# Supplementary Note: Stepwise Substitutions in a Minibinder Against Cytosolic Iron-Sulfur Assembly Component 2A

The target was cytosolic iron-sulfur assembly component 2A from Gnathostomata, a protein of the cytosolic iron-sulfur assembly machinery; the sequence shown may be one domain of it. The binder was an 86-residue minibinder. Every structure and every binding outcome described here was computed, and none was measured.

Target sequence: MLSLGLLWRALAGGGHEKKEEKGKEDEEKKPPRSRARAMEQERALEVYDIIRTIRDPEKPNTLEELDVVTESCVEVHETSEDEYLVTIRFTPTVPHCSLATLIGLCLRIKLQRCLPFKHKLEIFISEGAHSIEEDINKQINDKERVAAAMENPNLREIVEQCVLEPD

Starting binder sequence: GPLSEENYRFFYRIAELFEEFFRENGYNDYLLLAHARAVVLLYFRKNGGRITLEDVRELFRKYFDDPEIQEFLEDMMDYVEEKINQ

Modelled complex:
Amino acid sequence: MLSLGLLWRALAGGGHEKKEEKGKEDEEKKPPRSRARAMEQERALEVYDIIRTIRDPEKPNTLEELDVVTESCVEVHETSEDEYLVTIRFTPTVPHCSLATLIGLCLRIKLQRCLPFKHKLEIFISEGAHSIEEDINKQINDKERVAAAMENPNLREIVEQCVLEPD
Amino acid sequence: GPLSEENYRFFYRIAELFEEFFRENGYNDYLLLAHARAVVLLYFRKNGGRITLEDVRELFRKYFDDPEIQEFLEDMMDYVEEKINQ
């Protein structure tokens, strides 16, 4: 079965005409705007392919199957040469702060482990009650607190079960 | 295999009460809340979908070393027990 990511790559790669922007002078080569955008889109598909198969901590389903993540939840922007800012916005299936936090940890750990390019990572709960989501978002984006939390064996075990590759 | 939704009913009640306790008392350490949930969930799954409130208290005493956190979690379990016994 063809995935949306596979179809997207065929469309983006097969039909796009390579057009150089008309430069006024011999500048250092940067990718043309259309090529830079194409690379960011390819990176976003790579990110999505990694996170879509993460298992929900409590249901026998992946995050993609539960609509916790979709392709549109991933944004990737180049911040410097060959470094990207990856931004994920996810939607928990129930309004439990602990479950949202667990999913946020799973996203962070899977991406830290599997992304093949240099990146910075931001992970947010999609819109909801402002003060609670802000606190959760701060905590799941706090690398030192996350590292400390992952020293706890029960938390580590749940996250490992969620991020283990299918098959 | 995964447990059925009926097996999860009591677990979800406990988890809801953890959420309530944090919300009603203004606690915002959501990594702690996630850790507490993970401890209960793992035991619940390994124990065939069965767990008692005393099991939860014993798990918290076992897996949380900080005395202030232990006291907080005991207060939370007092709240949970009161709500379940109503």
């Amino acid at each position: 079965m063809l995935s949306l990511g596979l179809l997207w790559r065929a469309l983006a790669g097969g039909g796009h005409e390579k057009k150089e922007e008309k430069g006024k002078e011999d500048e250092e080569k940067k990718p043309p705007r259309s090529r830079a955008r194409a690379m960011e889109q390819e990176r976003a598909l790579e990110v999505y392919d990694i996170i879509r198969t993460i298992r929900d901590p409590e249901k026998p389903n992946t995050l993609e199957e539960l609509d916790v993540v979709t392709e549109s939840c991933v944004e990737v922007h180049e911040t410097s040469e060959d470094e990207y800012l990856v931004t994920i916005r996810f939607t928990p299936t129930v309004p439990h702060c602990s479950l949202a936090t667990l999913i946020g940890l799973c996203l962070r750990i899977k991406l830290q482990r599997c992304l093949p390019f240099k990146h910075k990572l931001e992970i947010f709960i999609s819109e909801g009650a402002h003060s609670i989501e802000e606190d959760i978002n701060k905590q799941i984006n706090d690398k030192e607190r996350v590292a400390a939390a992952m020293e706890n064996p029960n938390l580590r075990e749940i996250v490992e079960q969620c991020v283990l590759e299918p098959d | 295999g995964p447990l059925s939704e009926e097996n999860y009913r009591f677990f979800y009640r406990i988890a809801e009460l953890f959420e309530e306790f944090f919300r009603e008392n203004g606690y915002n350490d959501y990594l702690l809340l996630a850790h507490a949930r993970a401890v209960v969930l793992l035991y619940f799954r390994k124990n065939g979908g069965r767990i008692t409130l005393e099991d939860v208290r014993e798990l918290f005493r076992k897996y949380f070393d900080d005395p202030e956190i232990q006291e907080f979690l005991e207060d939370m379990m007092d709240y949970v027990e009161e709500k379940i016994n109503q």

## The site and the starting interface

The modelled site on the target combined helical residues, among them C97, S98, T101, L102, L105, I132, D135, Q139, R145, L155, E157 and I158, with loop residues that included P57, E58, H96 and N152. It was therefore a mixed surface, with greasy patches bordered by charged and polar groups.

Binder helix 2 supplied most of the contacts. Y30 packed against the target's C97, I132, D135, I136 and Q139, and L31 against T101, L105, Q139 and R145. A34 sat on T101 and L102, while L42 covered N154, E157 and I158. R37 formed a salt bridge with the target's E58 and hydrogen bonds to H96 and S98. From binder helix 1, E19 hydrogen-bonded around C97 and S98, and F11 packed on E58. In the loop before helix 2, D29 formed a salt bridge with the target's R145.

Each step below was made on the template, meaning the best design up to that point.

## Step 1: A34L

Given A34L, the variant was expected to fall far short of the template in binding the target. The template stayed as it was. Binder A34, on helix 2, had packed on the target's T101 and L102; L34 reached those residues and also S98 and L155. The extra contacts brought no predicted benefit, and packing by binder F11 on E58 and by R37 on S98 was lost. The likely reason is size: leucine may be too bulky for this close-packed spot.

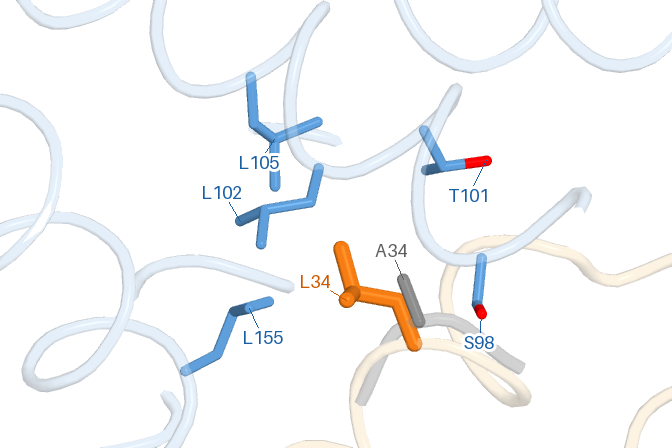
Close-up of A34L, with the old side chain in gray, the new one in orange and the target's S98, T101, L102, L105 and L155 in blue. In every panel, a dashed line is a polar contact in that particular model; the text goes by what most predictions agree on, which may be fewer bonds.

## Step 2: D29E

Predicted binding by the D29E variant surpassed that of the template, and E29 was carried forward. Binder D29, in the loop before helix 2, had formed a salt bridge with the target's R145. In the new model E29 made only light contact with R145 and Q139. The contacts therefore do not explain the gain. The substitution did keep the negative charge near R145, on a slightly longer side chain.

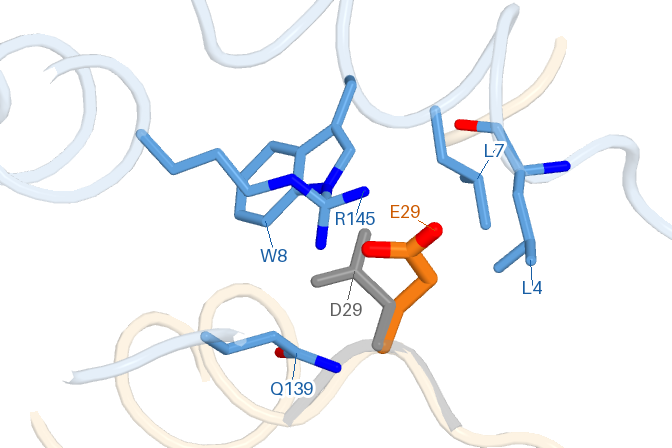
Close-up of D29E, with the old binder laid onto the new pose and the target's L4, L7, W8, Q139 and R145 drawn.

## Step 3: N28L

For the N28L variant, we'd expect binding to be much weaker than the template's, so N28 was retained. This loop residue of the binder had packed on the target's D135, and its backbone had hydrogen-bonded to Q139. L28 kept the backbone bond but lost the contact with D135. A plausible reason is polarity, since a greasy leucine suits the surroundings of a charged aspartate less well than asparagine does.

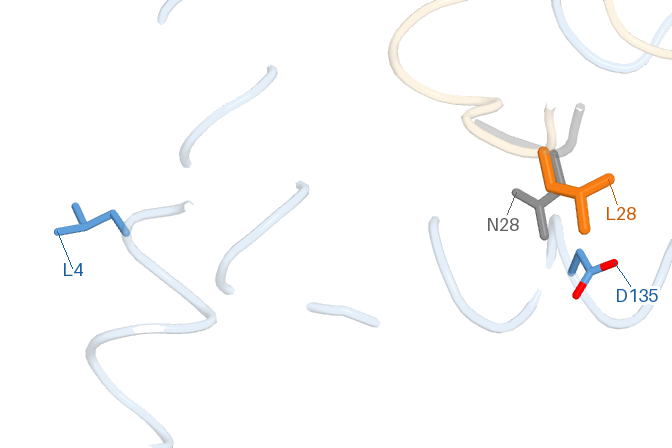
Close-up of N28L, with the target's L4 and D135 drawn.

## Step 4: N7A + E19D + E68K

On this prediction, N7A + E19D + E68K would make binding much weaker, and the template did not change. Binder positions 7 and 68 had no steady contact with the target before or after. On helix 1, D19 still packed on the target's H96 and C97 and still hydrogen-bonded to S98 and to the backbone of C97, but it lost the bond to the backbone of S98. Aspartate's shorter reach may have contributed, though the substitutions were not tested apart.

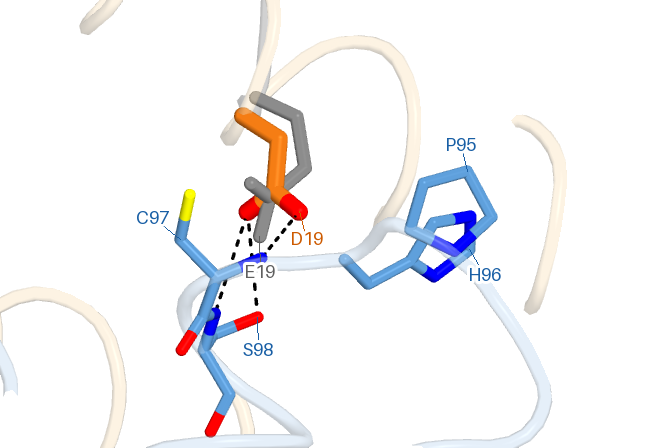
Close-up of E19D, with the target's P95, H96, C97 and S98 drawn.

## Step 5: F11L

Given F11L, the variant was expected to fall far short of the template in binding the target, and F11 stayed. Binder F11, on helix 1, had packed on the target's E58, whereas L11 made no steady contact. Neighbouring binder residues lost ground too: R45 no longer hydrogen-bonded to the backbone of E58, nor E19 to the side chain of S98. The smaller, non-aromatic leucine probably could not cover E58 as phenylalanine had.

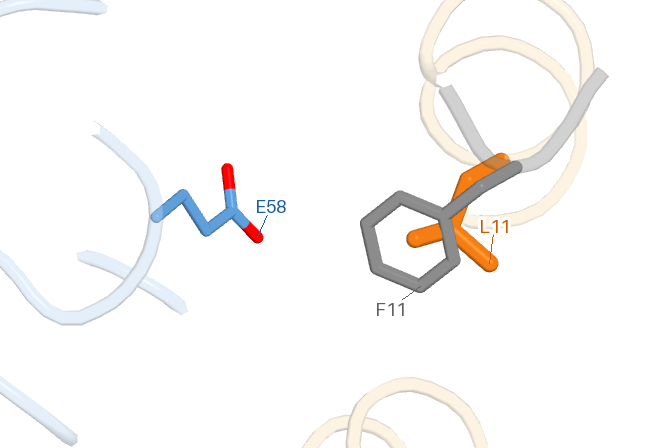
Close-up of F11L, with the target's E58 drawn.

## Step 6: Y30Q

Predicted binding by the Y30Q variant trailed that of the template by a wide margin, and Y30 was kept. Binder Y30, on helix 2, had packed on the target's C97, D135, I136 and Q139. Q30 retained all of these except C97, along with the backbone hydrogen bond to Q139. The loss probably reflects the missing aromatic ring, which glutamine's polar side chain does not replace against C97.

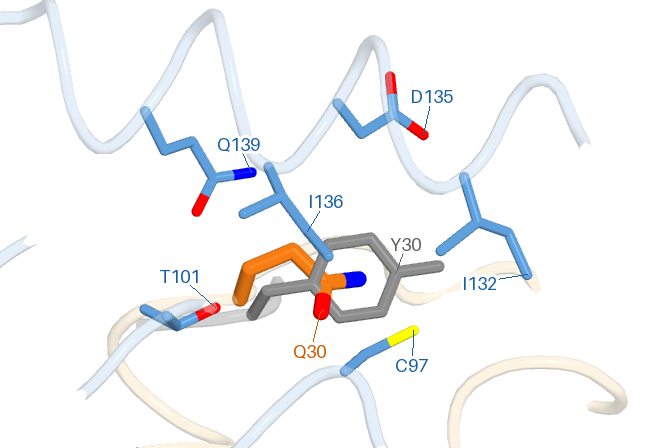
Close-up of Y30Q, with the target's C97, T101, I132, D135, I136 and Q139 drawn.

## Step 7: Y30F + L31A + Y63W

For the Y30F + L31A + Y63W variant, we'd expect binding to be much weaker than the template's, which carried on unaltered. On binder helix 2, F30 kept its predecessor's contacts and added the target's I132. On helix 3, W63 added P153 to N154. A31, however, only grazed the target where L31 had packed on T101, L105, Q139 and R145. Alanine's small size makes L31A the likeliest source of the loss, but this step did not isolate it.

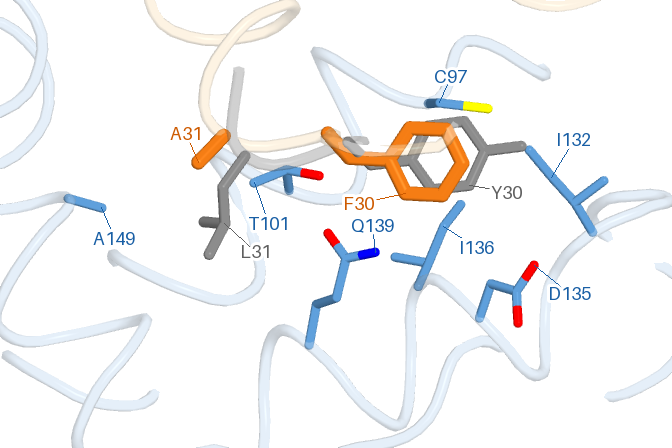
Close-up of Y30F and L31A, with the target's C97, T101, I132, D135, I136, Q139 and A149 drawn.

## Step 8: Y8R

On this prediction, Y8R would make binding no different, and the template was left with Y8. This residue of binder helix 1 had only brushed the target's E58, and R8 made no steady contact at all. Arginine carries the opposite charge to E58, but in the model the two did not pair. A residue at the edge of the interface probably has little to lose or gain.

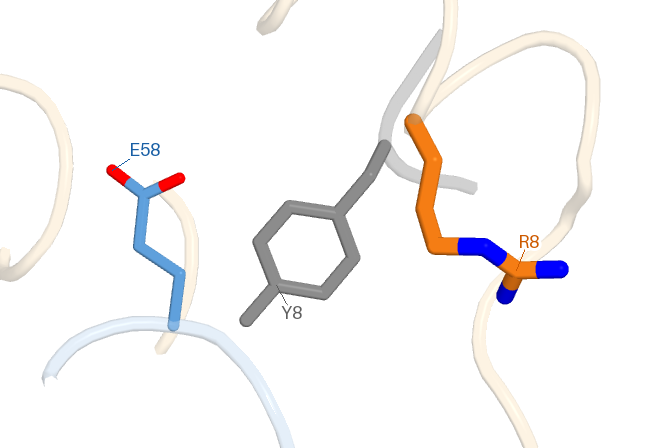
Close-up of Y8R, with the target's E58 drawn.

## Step 9: F11Y + E19F + L41V

Given F11Y + E19F + L41V, the variant was expected to fall far short of the template in binding the target, and none of the three was adopted. On binder helix 1, Y11 still packed on the target's E58 and gained a hydrogen bond to it. F19 packed on C97, S98 and I132 but gave up E19's hydrogen bonds to C97 and S98. On helix 2, V41 lost its contact with E58. Losing a polar, charged group at position 19 may have cost the most, though the combination leaves this open.

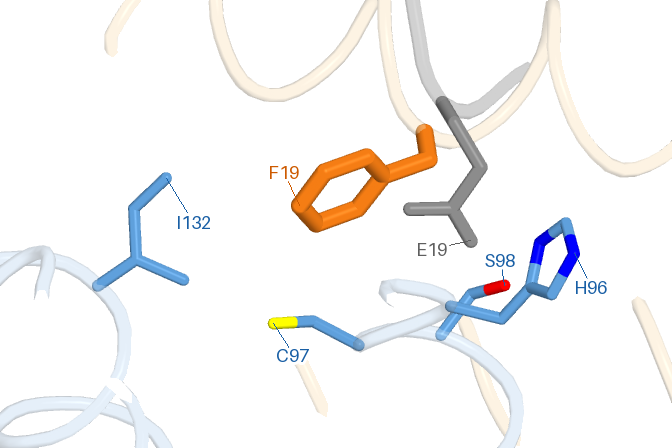
Close-up of E19F, with the target's H96, C97, S98 and I132 drawn.

## Step 10: Y12W + L33R + L42Q

Predicted binding by the Y12W + L33R + L42Q variant resembled that of the template, which was not replaced. On binder helix 1, W12 gained a hydrogen bond to the target's E58. On helix 2, R33 touched C97 and S98 only lightly, where L33 had packed on S98. Q42 kept N154 and I158 and exchanged packing on E157 for a hydrogen bond. These gains and losses may have offset one another.

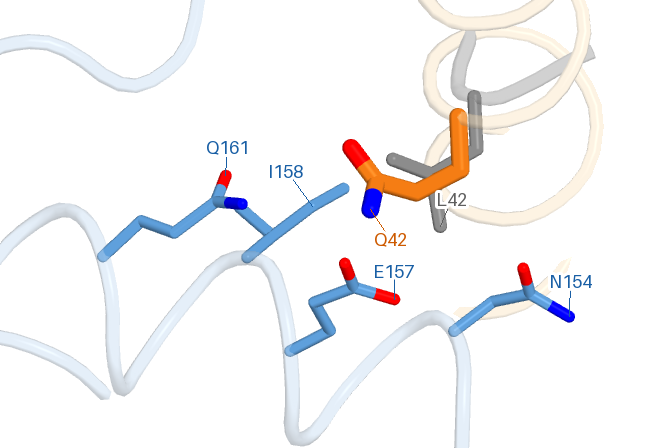
Close-up of L42Q, with the target's N154, E157, I158 and Q161 drawn.

## Step 11: R37Y

For the R37Y variant, we'd expect binding to be weaker than the template's, so R37 remained. Binder R37, on helix 2, had formed a salt bridge with the target's E58 and hydrogen bonds to H96 and S98. Y37 hydrogen-bonded to E58 and packed on E58, S98 and L102, but it made no bond to H96 or S98. The probable reason is charge: tyrosine is neutral and cannot form a salt bridge with E58.

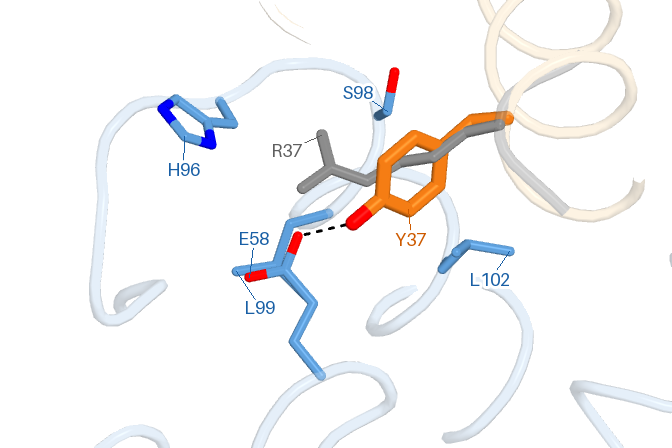
Close-up of R37Y, with the target's E58, H96, S98, L99 and L102 drawn.

## Step 12: E68G

On this prediction, E68G would make binding no different, and E68 stayed in the template. Neither side chain at this binder position, on helix 4, had a steady contact with the target, which fits the flat result.

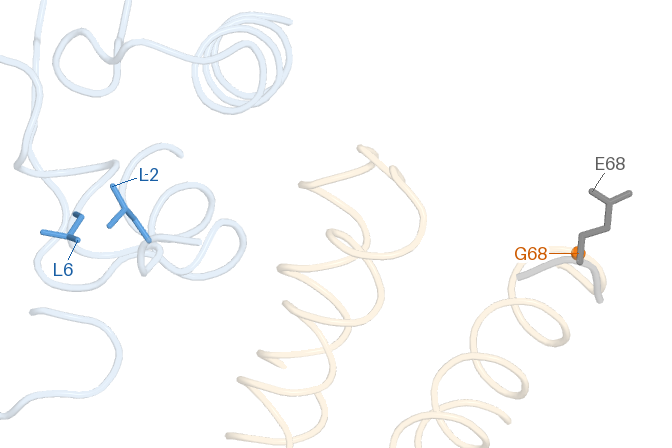
Close-up of E68G, with the target's L2 and L6 drawn.

## Step 13: F11Y + E16S + L42N

Given F11Y + E16S + L42N, the variant was expected to surpass the template in binding the target, and all three substitutions were carried forward. On binder helix 1, Y11 kept its packing on the target's E58 and added a hydrogen bond, while S16 preserved E16's hydrogen bond to H96. On helix 2, N42 packed on I158 and hydrogen-bonded to N154, including its backbone, in place of L42's packing on N154 and E157. The added polar contacts may have helped, but the gain cannot be assigned to any one substitution.

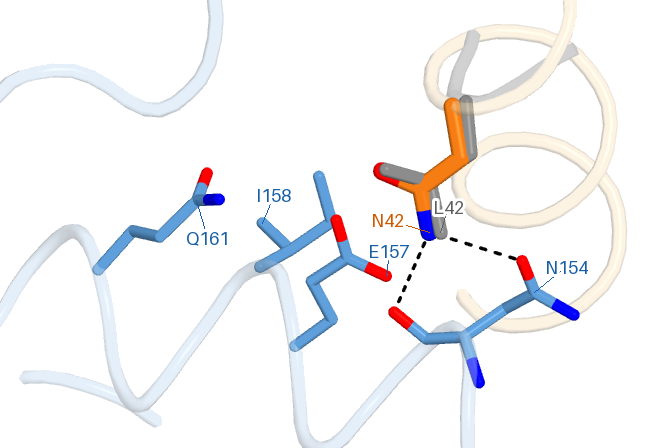
Close-up of L42N, with the target's N154, E157, I158 and Q161 drawn.

## Step 14: N42A

Predicted binding by the N42A variant resembled that of the template, and N42 was kept. A42, on binder helix 2, lost the hydrogen bonds to the target's N154 and the packing on I158, retaining only packing on N154. Those bonds apparently contributed little to predicted binding, perhaps because position 42 tolerates small side chains as well as polar ones.

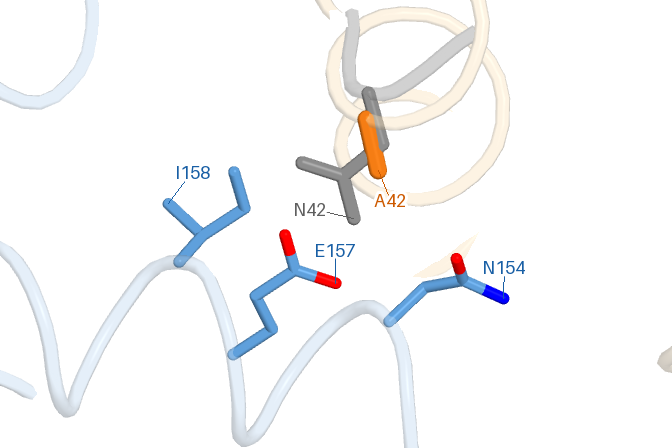
Close-up of N42A, with the target's N154, E157 and I158 drawn.

## Step 15: Y11T + A15E + L31R

For the Y11T + A15E + L31R variant, we'd expect binding to be much weaker than the template's, which was retained. The model did not place this variant reliably, so its contacts cannot be read. In the template, binder L31 packed on the target's L105, Q139 and R145. An arginine there would bring a positive charge towards R145, a possible cause, but the other two substitutions may also have contributed.

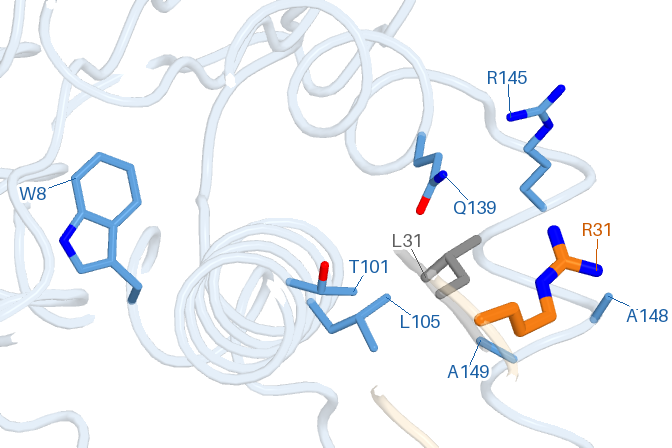
Close-up of L31R, with the target's W8, T101, L105, Q139, R145, A148 and A149 drawn.

## Step 16: L31N

On this prediction, L31N would make binding much weaker, and L31 was kept. N31, on binder helix 2, hydrogen-bonded to the backbone of the target's R145 but lost the packing on L105 and Q139 and the backbone hydrogen bond to Q139. Here the change stood alone. A small polar side chain was probably a poor substitute for leucine's greasy surface beside L105.

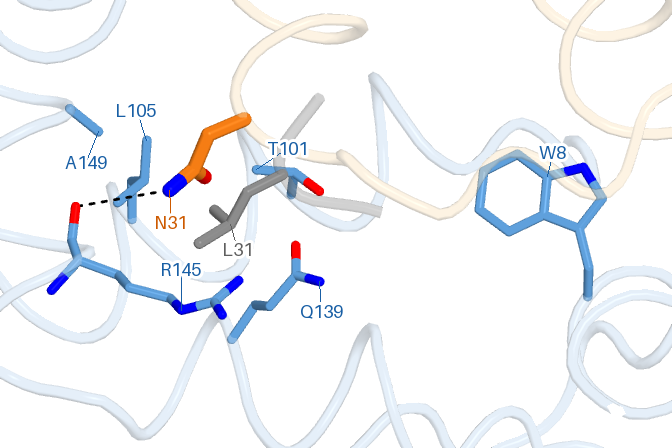
Close-up of L31N, with the target's W8, T101, L105, Q139, R145 and A149 drawn.

## Step 17: R37W + L41E + N42D

Given R37W + L41E + N42D, the variant was expected to fall far short of the template in binding the target, and nothing was carried forward. All three positions lie on binder helix 2. W37 kept a hydrogen bond to the target's E58 and packing on H96 and S98, but not the salt bridge. E41 packed against E58, and D42 lost the hydrogen bonds to N154. Removing a positive charge and adding negative ones near E58 and E157 was probably unfavourable, although the shares cannot be separated.

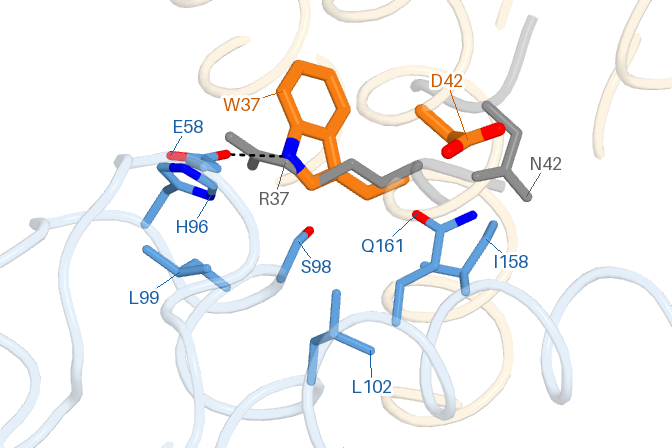
Close-up of R37W and N42D, with the target's E58, H96, S98, L99, L102, I158 and Q161 drawn.

## Step 18: Y11E + L32F + A38V

Predicted binding by the Y11E + L32F + A38V variant trailed that of the template by a wide margin, and the template stood. On binder helix 1, E11 placed a negative charge close to the target's E58, where Y11 had packed and hydrogen-bonded. On helix 2, V38 added contacts with L102 and I158, and F32, like L32, touched nothing steadily. Repulsion between like charges is a likely contributor, but the step does not isolate it.

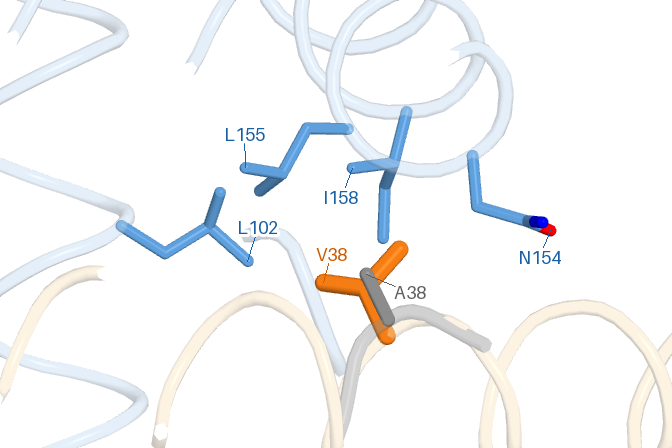
Close-up of A38V, with the target's L102, N154, L155 and I158 drawn.

## The final design

The best design overall was the template from step 13, which carried D29E, F11Y, E16S and L42N. Its predicted binding was far stronger than that of the starting design. In its final model, binder E29 formed a salt bridge with the target's R145, a contact that had been only slight when D29E was introduced.

Final binder sequence: GPLSEENYRFYYRIASLFEEFFRENGYNEYLLLAHARAVVLNYFRKNGGRITLEDVRELFRKYFDDPEIQEFLEDMMDYVEEKINQ

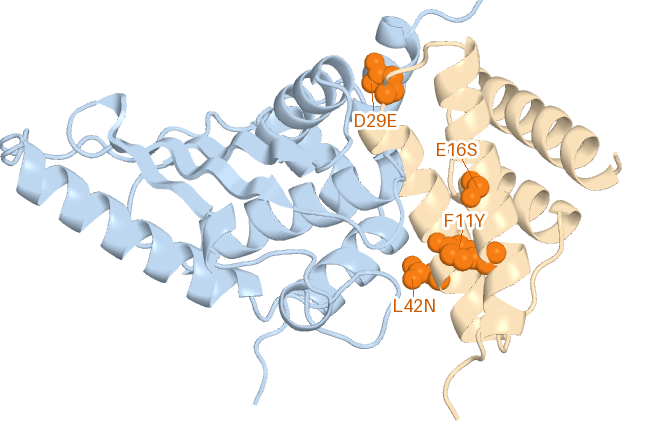
The whole final complex, with the target in pale blue, the binder in pale orange and the side chains that differ from the start as orange spheres.

## What this target wants from a binder

The predictions favor a greasy centre on binder helix 2. Position 31 needs leucine: asparagine alone was far worse, and alanine and arginine both appeared in far weaker combinations. Position 30 favors an aromatic side chain over glutamine, with tyrosine the safe choice because phenylalanine was tried only alongside L31A. Position 34 should stay small, as leucine was strongly disfavored.

Around that centre, charge and polarity matter. Arginine at 37 suits the target's E58, H96 and S98 better than tyrosine, and tryptophan fared no better in combination. Position 11 favors an aromatic residue over E58. Tyrosine is a reasonable choice there, though it appeared in both a stronger and a much weaker combination. Glutamate at 19 is best kept, with the caution that its replacements were never tested alone. Asparagine at 28 suits D135 better than leucine, and glutamate at 29 was preferred to aspartate near R145, for reasons the contacts leave unclear.

Position 42 is more forgiving: asparagine and alanine were predicted equal, and glutamine was tolerated in combination. Positions 8 and 68, with little or no contact, offered no gain from the single changes tried. The main things to avoid are bulk at 34, lost greasy surface at 31, and probably extra negative charge facing E58.